The binder covers a largely helical surface of its target, a tetratricopeptide repeat protein from Streptomyces, where nonpolar side chains lie among acidic residues and arginines. It is a 71-residue minibinder that meets this surface with two helices. Every structure and every effect on binding described here is predicted by computation rather than measured.

Target sequence: MFTELLGDAVRVLGPDNPDTLDVRHELARWRGRAGDAAGAAAAFAELVLDRIRVQGPDHPHTLLSRHNLALWTGEAGDAPGAAAAFAELVVDRRRVLGPEHPDTVKSARALAHWREQPGPHSHTVQ

Starting binder sequence: SEEITRAALEIAADMISEFRERGARTRAEAAARGPSGEQAERLRRDEVRAEKADIREIVRFGDQVERILDQ

Backbone model:
């Protein structure tokens, strides 16, 4: 169903139209919600590259896709990778949106969360 | 939360099905009219506007679901 929506968006709007990129964002988000965290992370990784190219590295939608890439990276089992990605994102969101912006705060909370997640031989309390 | 996610996926699927059915009807109606250059361009602009509106509706729905799930 979402794949068909993407096909329509590409046909009608083109592959680089910002609304088409939003469809890809939603498809990846729903894929993660349906339990495919690794697939969601892979889809967001591809999308982030295209958003940087089309919309720029500082565009709010690019930063949002990076937030979701980090989220699904962690949900797929890579807590250190998620924490590293959120740490970089928080720096960029602070610069672009300011330290008190709700999106900056959200990424900072996510960073704290993923730093607390245990690795194979680390703390087990959650 | 799994129950909410499942319900939301069903709603999203219904929304997408409705968007696609409307799009198909619009294309069929346009084909039946036999487009002129100006009429064809107007119909294309209308299709673009409708597609963007549909996309924005599904995006807004997804944001509402995320607020409910609080994740």
């Amino acid at each position: 169903m979402f794949t068909e929506l993407l096909g329509d968006a590409v046909r009608v709007l083109g592959p680089d139209n910002p609304d088409t990129l939003d469809v890809r964002h939603e498809l990846a988000r729903w894929r993660g919600r349906a339990g495919d965290a690794a697939g969601a992370a892979a889809a967001f990784a591809e999308l982030v590259l295209d958003r940087i190219r089309v919309q720029g590295p500082d565009h709010p939608h690019t930063l949002l896709s990076r937030h979701n890439l980090a989220l699904w990276t962690g949900e797929a089992g890579d807590a250190p990778g998620a924490a590293a990605a959120f740490a970089e994102l928080v720096v960029d969101r602070r610069r672009v949106l300011g330290p008190e912006h709700p999106d900056t705060v959200k990424s900072a909370r996510a960073l704290a969360h993923w730093r607390e997640q245990p690795g194979p031989h680390s703390h087990t309390v959650q | 939360s799994e129950e909410i996610t499942r319900a939301a996926l069903e709603i999203a699927a219904d929304m997408i099905s409705e968007f696609r059915e409307r799009g198909a009807r619009t294309r069929a109606e346009a084909a039946a009219r036999g487009p002129s250059g100006e009429q064809a361009e107007r119909l294309r602009r209308d299709e673009v506007r409708a597609e963007k509106a549909d996309i924005r509706e599904i995006v807004r729905f997804g944001d509402q679901v995320e607020r409910i799930l609080d994740q």

Each round mutates the binder and compares the variant with the reference, the best design so far, which is initially the starting sequence.

Round 1 puts arginine in place of Lys52 and threonine in place of Ile55, both on the second helix. Lys52 rests against target Leu13 and Asp19, and Ile55 against target Asp19 and Val23. Predicted affinity falls sharply, and no reliable complex emerges. Threonine may offer Val23 too little nonpolar surface, but the two mutations cannot be separated.

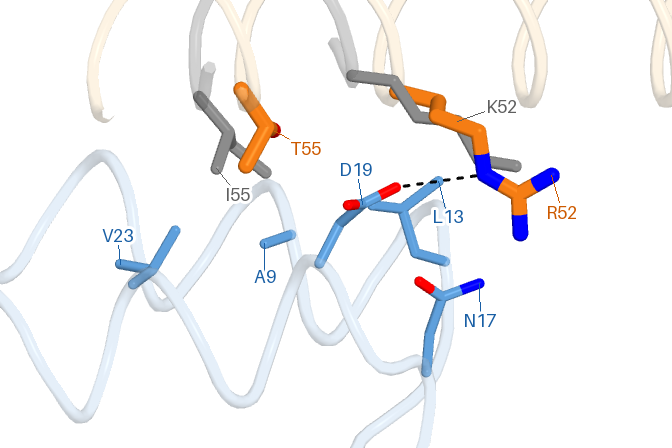
Arginine at 52 and threonine at 55 near target Leu13, Asp19 and Val23, with old side chains gray, new ones orange and target residues blue. The close-ups each come from a single predicted structure, whose polar contacts are dashed; only those that persist from model to model count as bonds in the text.

Round 2 puts leucine in place of Val59, a second-helix residue lying against target Glu26. The computed verdict is an impaired binder. Leucine touches target Asp22 as well as Glu26, and probably shields these carboxylates from water without offering a polar partner.

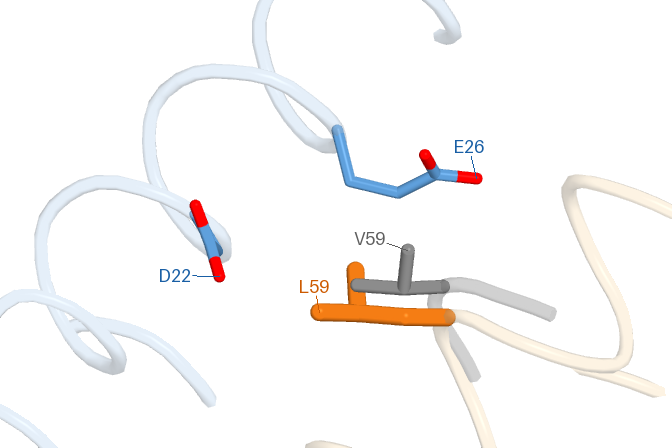
Leucine at 59 with target Asp22 and Glu26.

Round 3 combines leucine in place of Ala12, which touches target Phe2 from the first helix, with aspartate in place of Leu43, which has no lasting target contact. Predicted binding moves upward, and the variant becomes the reference. Leu12 reaches both Phe2 and target Trp30, although binder Phe61 loses its contact with Trp30. Asp43 stays clear of the target. Fuller packing against the aromatic rings is the likelier explanation, but neither mutation is tested alone.

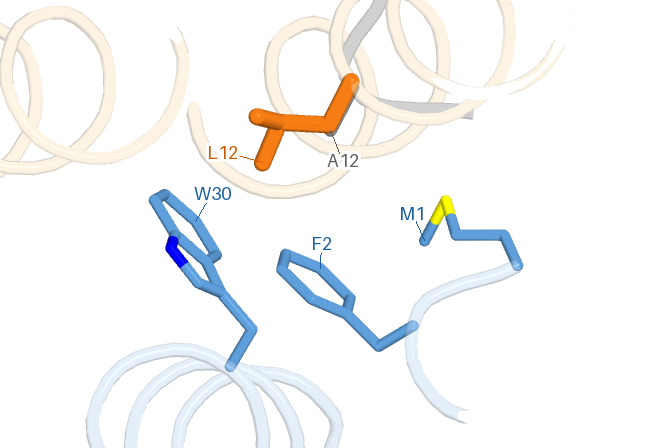
Leucine at 12 with target Met1, Phe2 and Trp30.

Round 4 places proline in place of Leu9 and glutamine in place of Arg20, both on the first helix. Leu9 contacts target Trp30, and Arg20 forms salt bridges with target Glu4 and Asp8. The pair is predicted to reduce binding greatly, leaving no dependable pose. Either could be responsible, since proline disrupts helices and glutamine lacks the positive charge.

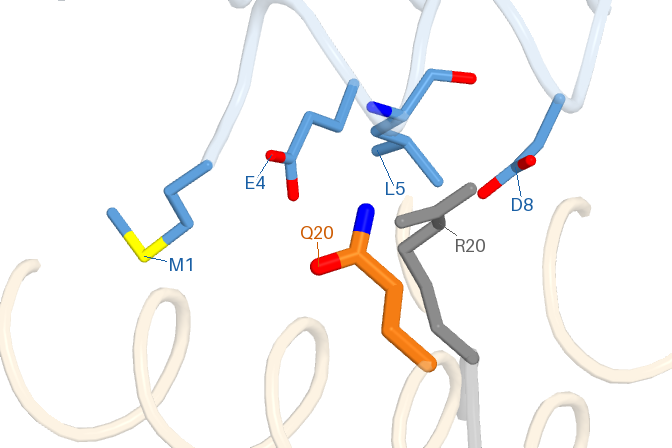
Glutamine at 20 near target Glu4 and Asp8.

Round 5 tests methionine in place of Ile16 and lysine in place of Glu51. Ile16 sits against target Met1, Phe2 and Leu5. Glu51 lies along target Asp8, Ala9, Val12 and Leu13, hydrogen bonding to the Ala9 backbone despite the nearby negative charge of Asp8. Modelled affinity stays about where it was, and the reference is retained. Met16 keeps the same partners. Lys51 pairs with Asp8 but loses Ala9, while binder Arg20 gives up its own bridge to Asp8, so gains and losses may cancel.

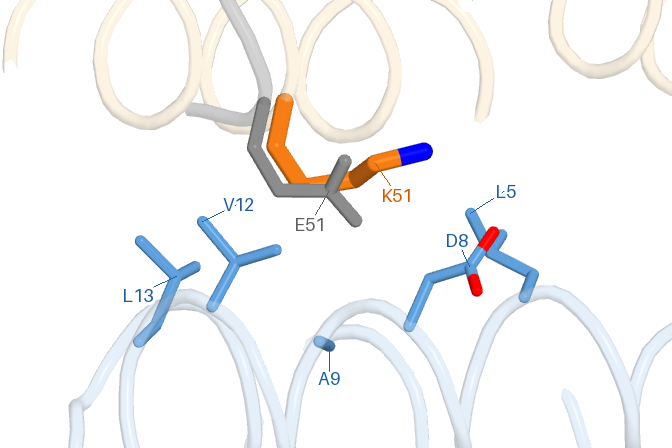
Lysine at 51 with target Asp8, Ala9, Val12 and Leu13.

Round 6 puts valine in place of Ile16, again beside target Met1, Phe2 and Leu5. The prediction is a roughly equivalent binder, which is not carried forward. Val16 keeps Met1 and Leu5, but both it and binder Ile58 lose touch with Phe2. The position appears to tolerate some variation in nonpolar size.

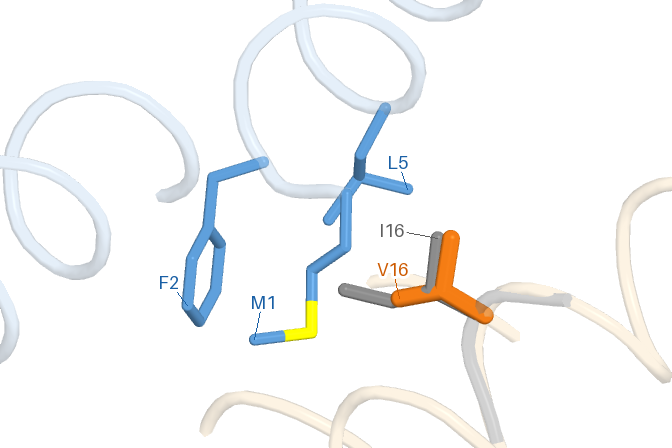
Valine at 16 with target Met1, Phe2 and Leu5.

Round 7 introduces glutamate in place of Ile16, at the same nonpolar patch, and aspartate in place of Glu51, which bonds to the backbone of target Ala9. Computed binding turns steeply downward, with no trustworthy placement of the binder. Burying a carboxylate among nonpolar residues is plausibly costly, and the shorter aspartate may also fail to reach Ala9.

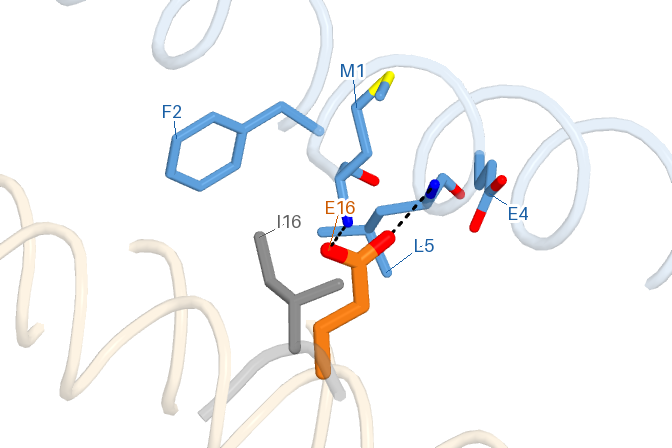
Glutamate at 16 near target Met1, Phe2, Glu4 and Leu5.

Round 8 puts tyrosine in place of Ala13 and phenylalanine in place of Gly62. Ala13, on the first helix, grazes target Met1, while Gly62, on the second, makes only light contact with target Glu26, Arg29 and Trp30. The mutations are expected to weaken binding severely, and the complex is left uncertain. One or both rings may be too bulky where the chains approach closely.

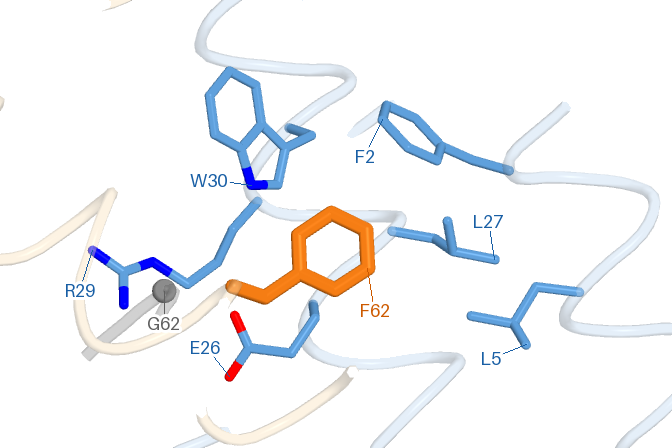
Phenylalanine at 62 near target Glu26, Arg29 and Trp30.

Round 9 tries serine in place of Gly62 as a single mutation, facing those same target residues. Predicted affinity falls. Ser62 hydrogen bonds to Glu26 and Trp30, and through its backbone to Arg29. Elsewhere the contacts shift: binder Phe19 gains target Leu5 and Asp8, while binder Thr5 loses target Arg33 and binder Val48 trades target Leu13 for Val12. Even a small side chain here seems to disturb the fit by more than its hydrogen bonds repay.

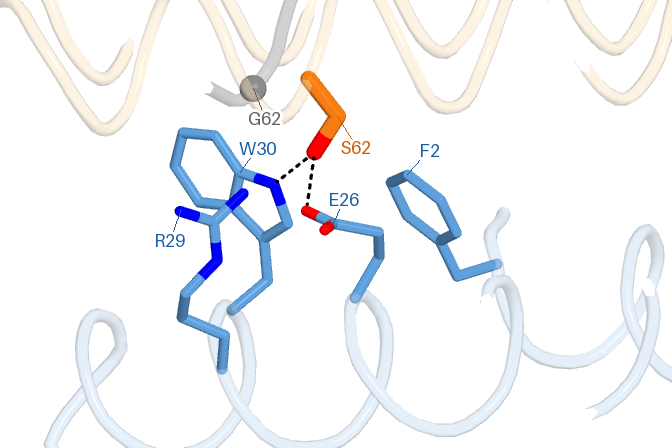
Serine at 62 with target Glu26, Arg29 and Trp30.

Round 10 pairs tyrosine in place of Glu51, which spans target Asp8, Ala9, Val12 and Leu13, with methionine in place of Val59, beside target Glu26. The variant is modelled as a poorer binder. Tyr51 hydrogen bonds to the backbone of target Leu5 and Ala9 but loses Val12. Met59 lies against target Asp22 and Glu26, as leucine did, so the same mismatch may contribute, although the effect of tyrosine is unresolved.

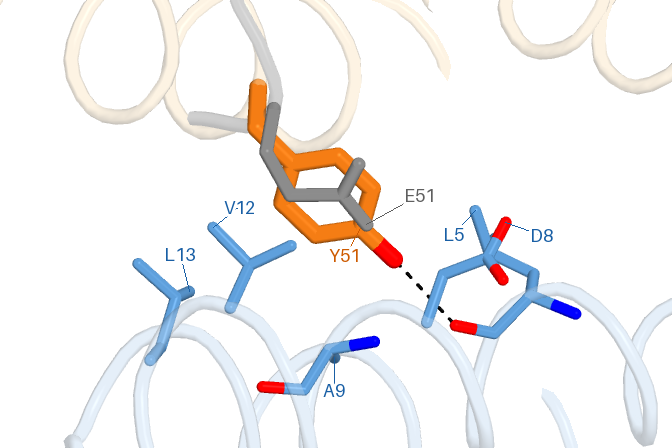
Tyrosine at 51 with target Leu5, Asp8, Ala9 and Leu13.

Round 11 puts phenylalanine in place of Arg20 and leucine in place of Glu66. Arg20 pairs with target Glu4 and Asp8, and Glu66, late in the second helix, with target Arg29 and Arg33. The predicted direction is strongly downward, without a convincing pose. Removing complementary charges at two separate sites is the probable cause.

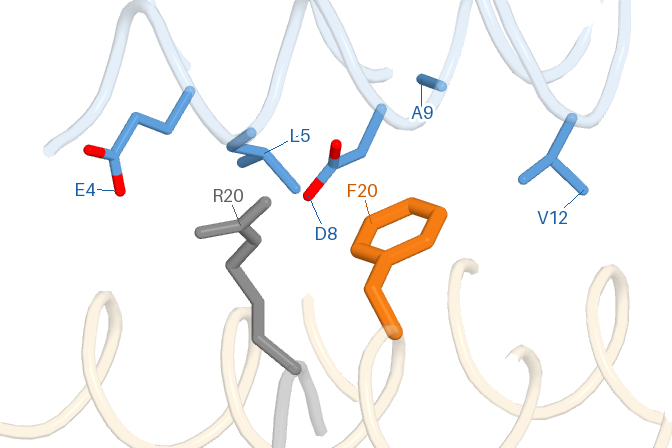
Phenylalanine at 20 near target Glu4, Leu5 and Asp8.

Round 12 tests tyrosine in place of Arg27, which lies near the like charge of target Arg11, and glutamate in place of Gly62, close to target Glu26, Arg29 and Trp30. The calculation indicates much reduced binding and yields no reliable arrangement. Glutamate could crowd the site and repel Glu26, outweighing any relief of repulsion at 27, but the individual effects are unknown.

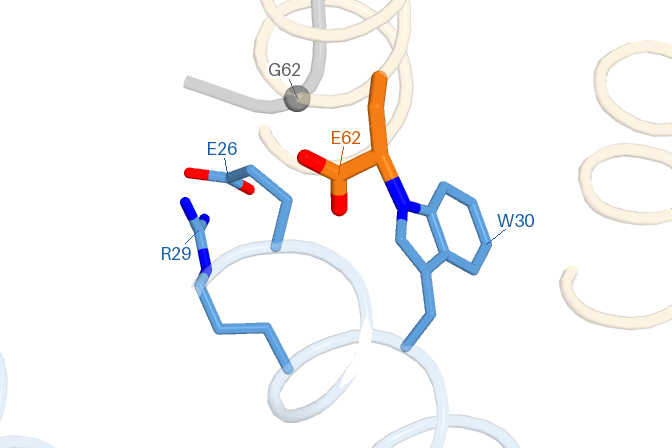
Glutamate at 62 near target Glu26, Arg29 and Trp30.

Round 13 puts serine in place of Glu66, the partner of target Arg29 and Arg33. Expected affinity drops markedly. Ser66 still touches Arg29, but the salt bridges are gone. Distant pairs also break, binder Arg20 with target Glu4 and binder Glu47 with target Arg11, which suggests that Glu66 helps hold the whole binder in register.

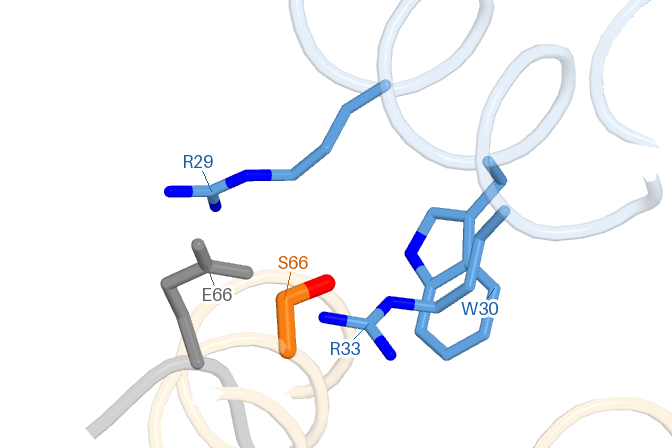
Serine at 66 with target Arg29, Trp30 and Arg33.

Round 14 introduces arginine in place of Val59, beside target Glu26, and arginine in place of Gln64, which makes no persistent target contact. The computed verdict is an improved binder, and it becomes the reference. Arg59 forms a salt bridge with target Asp22, while binder Arg56 loses its bridge to target Asp19. Arg64 finds no steady partner. A cation plausibly suits this acidic patch better than leucine or methionine, although Arg64 may contribute through overall charge.

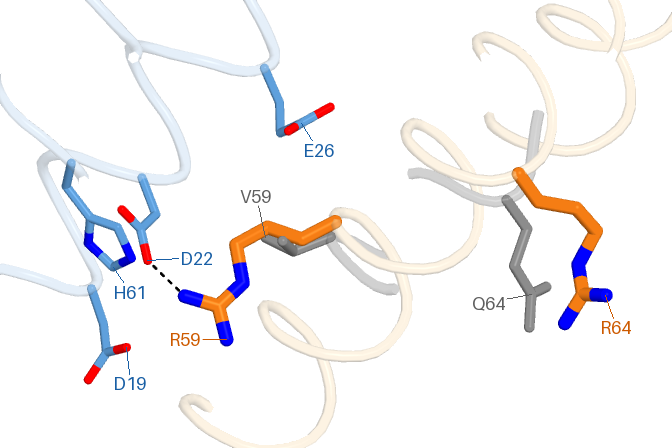
Arginines at 59 and 64, with target Asp19, Asp22, Glu26 and His61.

Round 15 puts tyrosine in place of Arg20, which touches target Glu4 and pairs with Asp8, and arginine in place of Lys52, which touches target Leu13 and pairs with Asp19. Modelled binding moves far downward, and no pose is well supported. Loss of the charge at 20 is a reasonable suspect, but arginine at 52 also appears in the much weaker prediction of round 1.

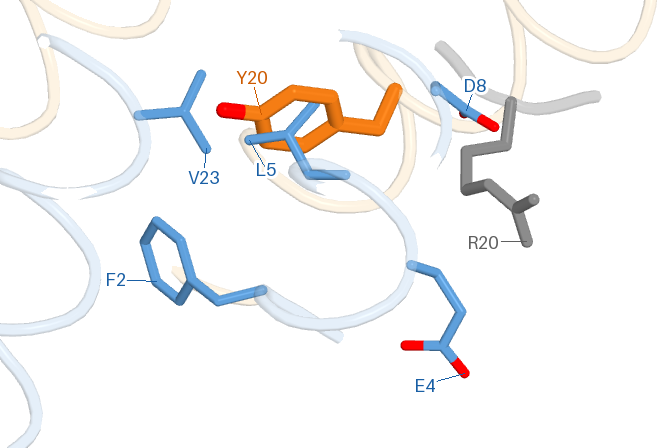
Tyrosine at 20, laid onto the earlier design's pose, near target Glu4, Leu5 and Asp8.

Round 16 combines glutamate in place of Arg59, the partner of target Asp22, with isoleucine in place of Val65, which rests on target Trp30. The pair is predicted to reduce binding drastically, with no credible complex. Glutamate probably turns attraction into repulsion beside target Asp22 and Glu26, and the larger isoleucine may add crowding.

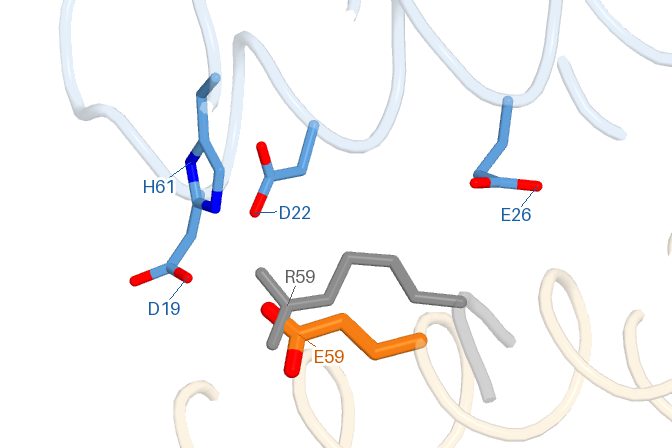
Glutamate at 59, laid onto the earlier design's pose, near target Asp22 and Glu26.

Round 17 puts phenylalanine in place of Asp54, a second-helix residue without a stable target contact. Predicted affinity rises, and the variant becomes the reference. Phe54 packs against target Leu5, and binder Arg20 gains packing against target Asp8. The ring likely extends the nonpolar interface over a surface that aspartate left unused.

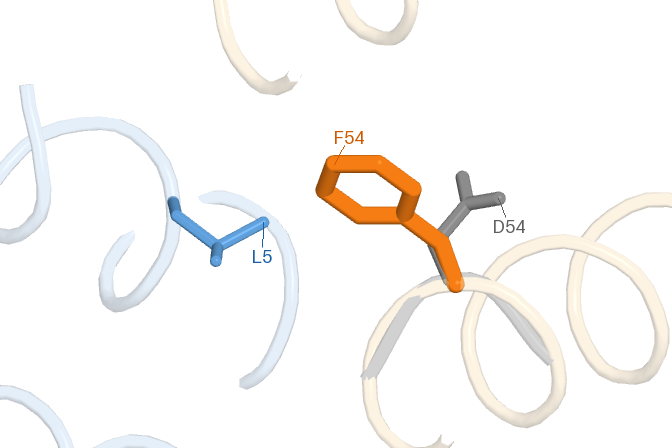
Phenylalanine at 54 with target Leu5.

Round 18 tests threonine in place of Val48, which contacts target Leu13, and arginine in place of Leu69, which lies against target Arg33. The prediction is a severely impaired binder with no dependable pose. Threonine brings a hydroxyl to a nonpolar contact and arginine sets like charges together, and either could account for the loss.

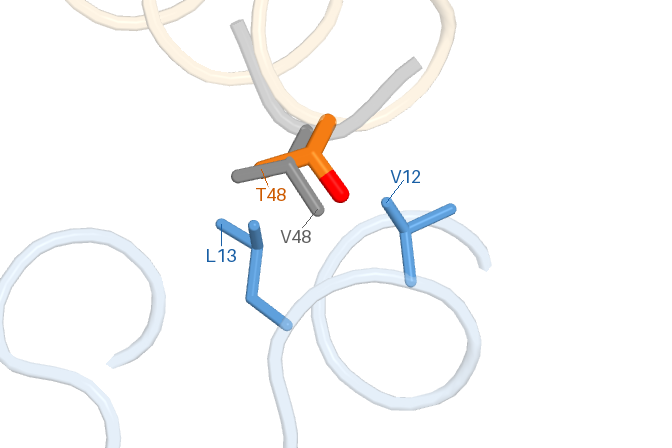
Threonine at 48 near target Val12 and Leu13.

The best design overall is that of round 17, carrying Leu12, Asp43, Phe54, Arg59 and Arg64. It is predicted to bind far better than the starting design, and its interface is modelled with confidence.

Final binder sequence: SEEITRAALEILADMISEFRERGARTRAEAAARGPSGEQAERDRRDEVRAEKAFIREIRRFGDRVERILDQ

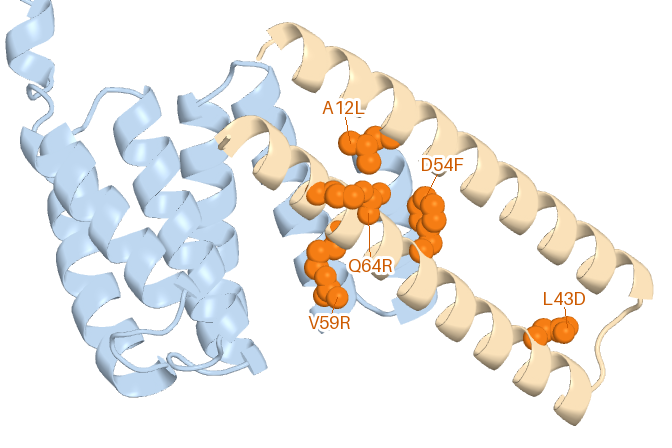
The final complex, with the target pale blue, the binder pale orange and side chains that differ from the start as orange spheres.

For this target, the predictions favor a nonpolar core bordered by complementary charges. The core uses binder Leu12 against target Phe2 and Trp30, a nonpolar residue at 16 (isoleucine, valine or probably methionine), and Phe54 against target Leu5. Binder Leu9, Val48, Ile55, Val65 and Leu69 add further packing, although each is changed only alongside another mutation. Around the core, the models favor positive residues at binder positions 20 and 59, facing target Glu4 and Asp8 and target Asp22 respectively, and glutamate at 66, facing target Arg29 and Arg33. Binder Lys52 pairs with target Asp19, and glycine at 62 outperforms every replacement tried.

The predictions argue most directly against leucine at 59 and serine at 62 or 66. Paired mutations also caution against acidic residues at 16 or 59, bulk at 62 and loss of the charge at 20. Added hydrogen bonds do not by themselves improve predicted binding when the surrounding fit is disturbed.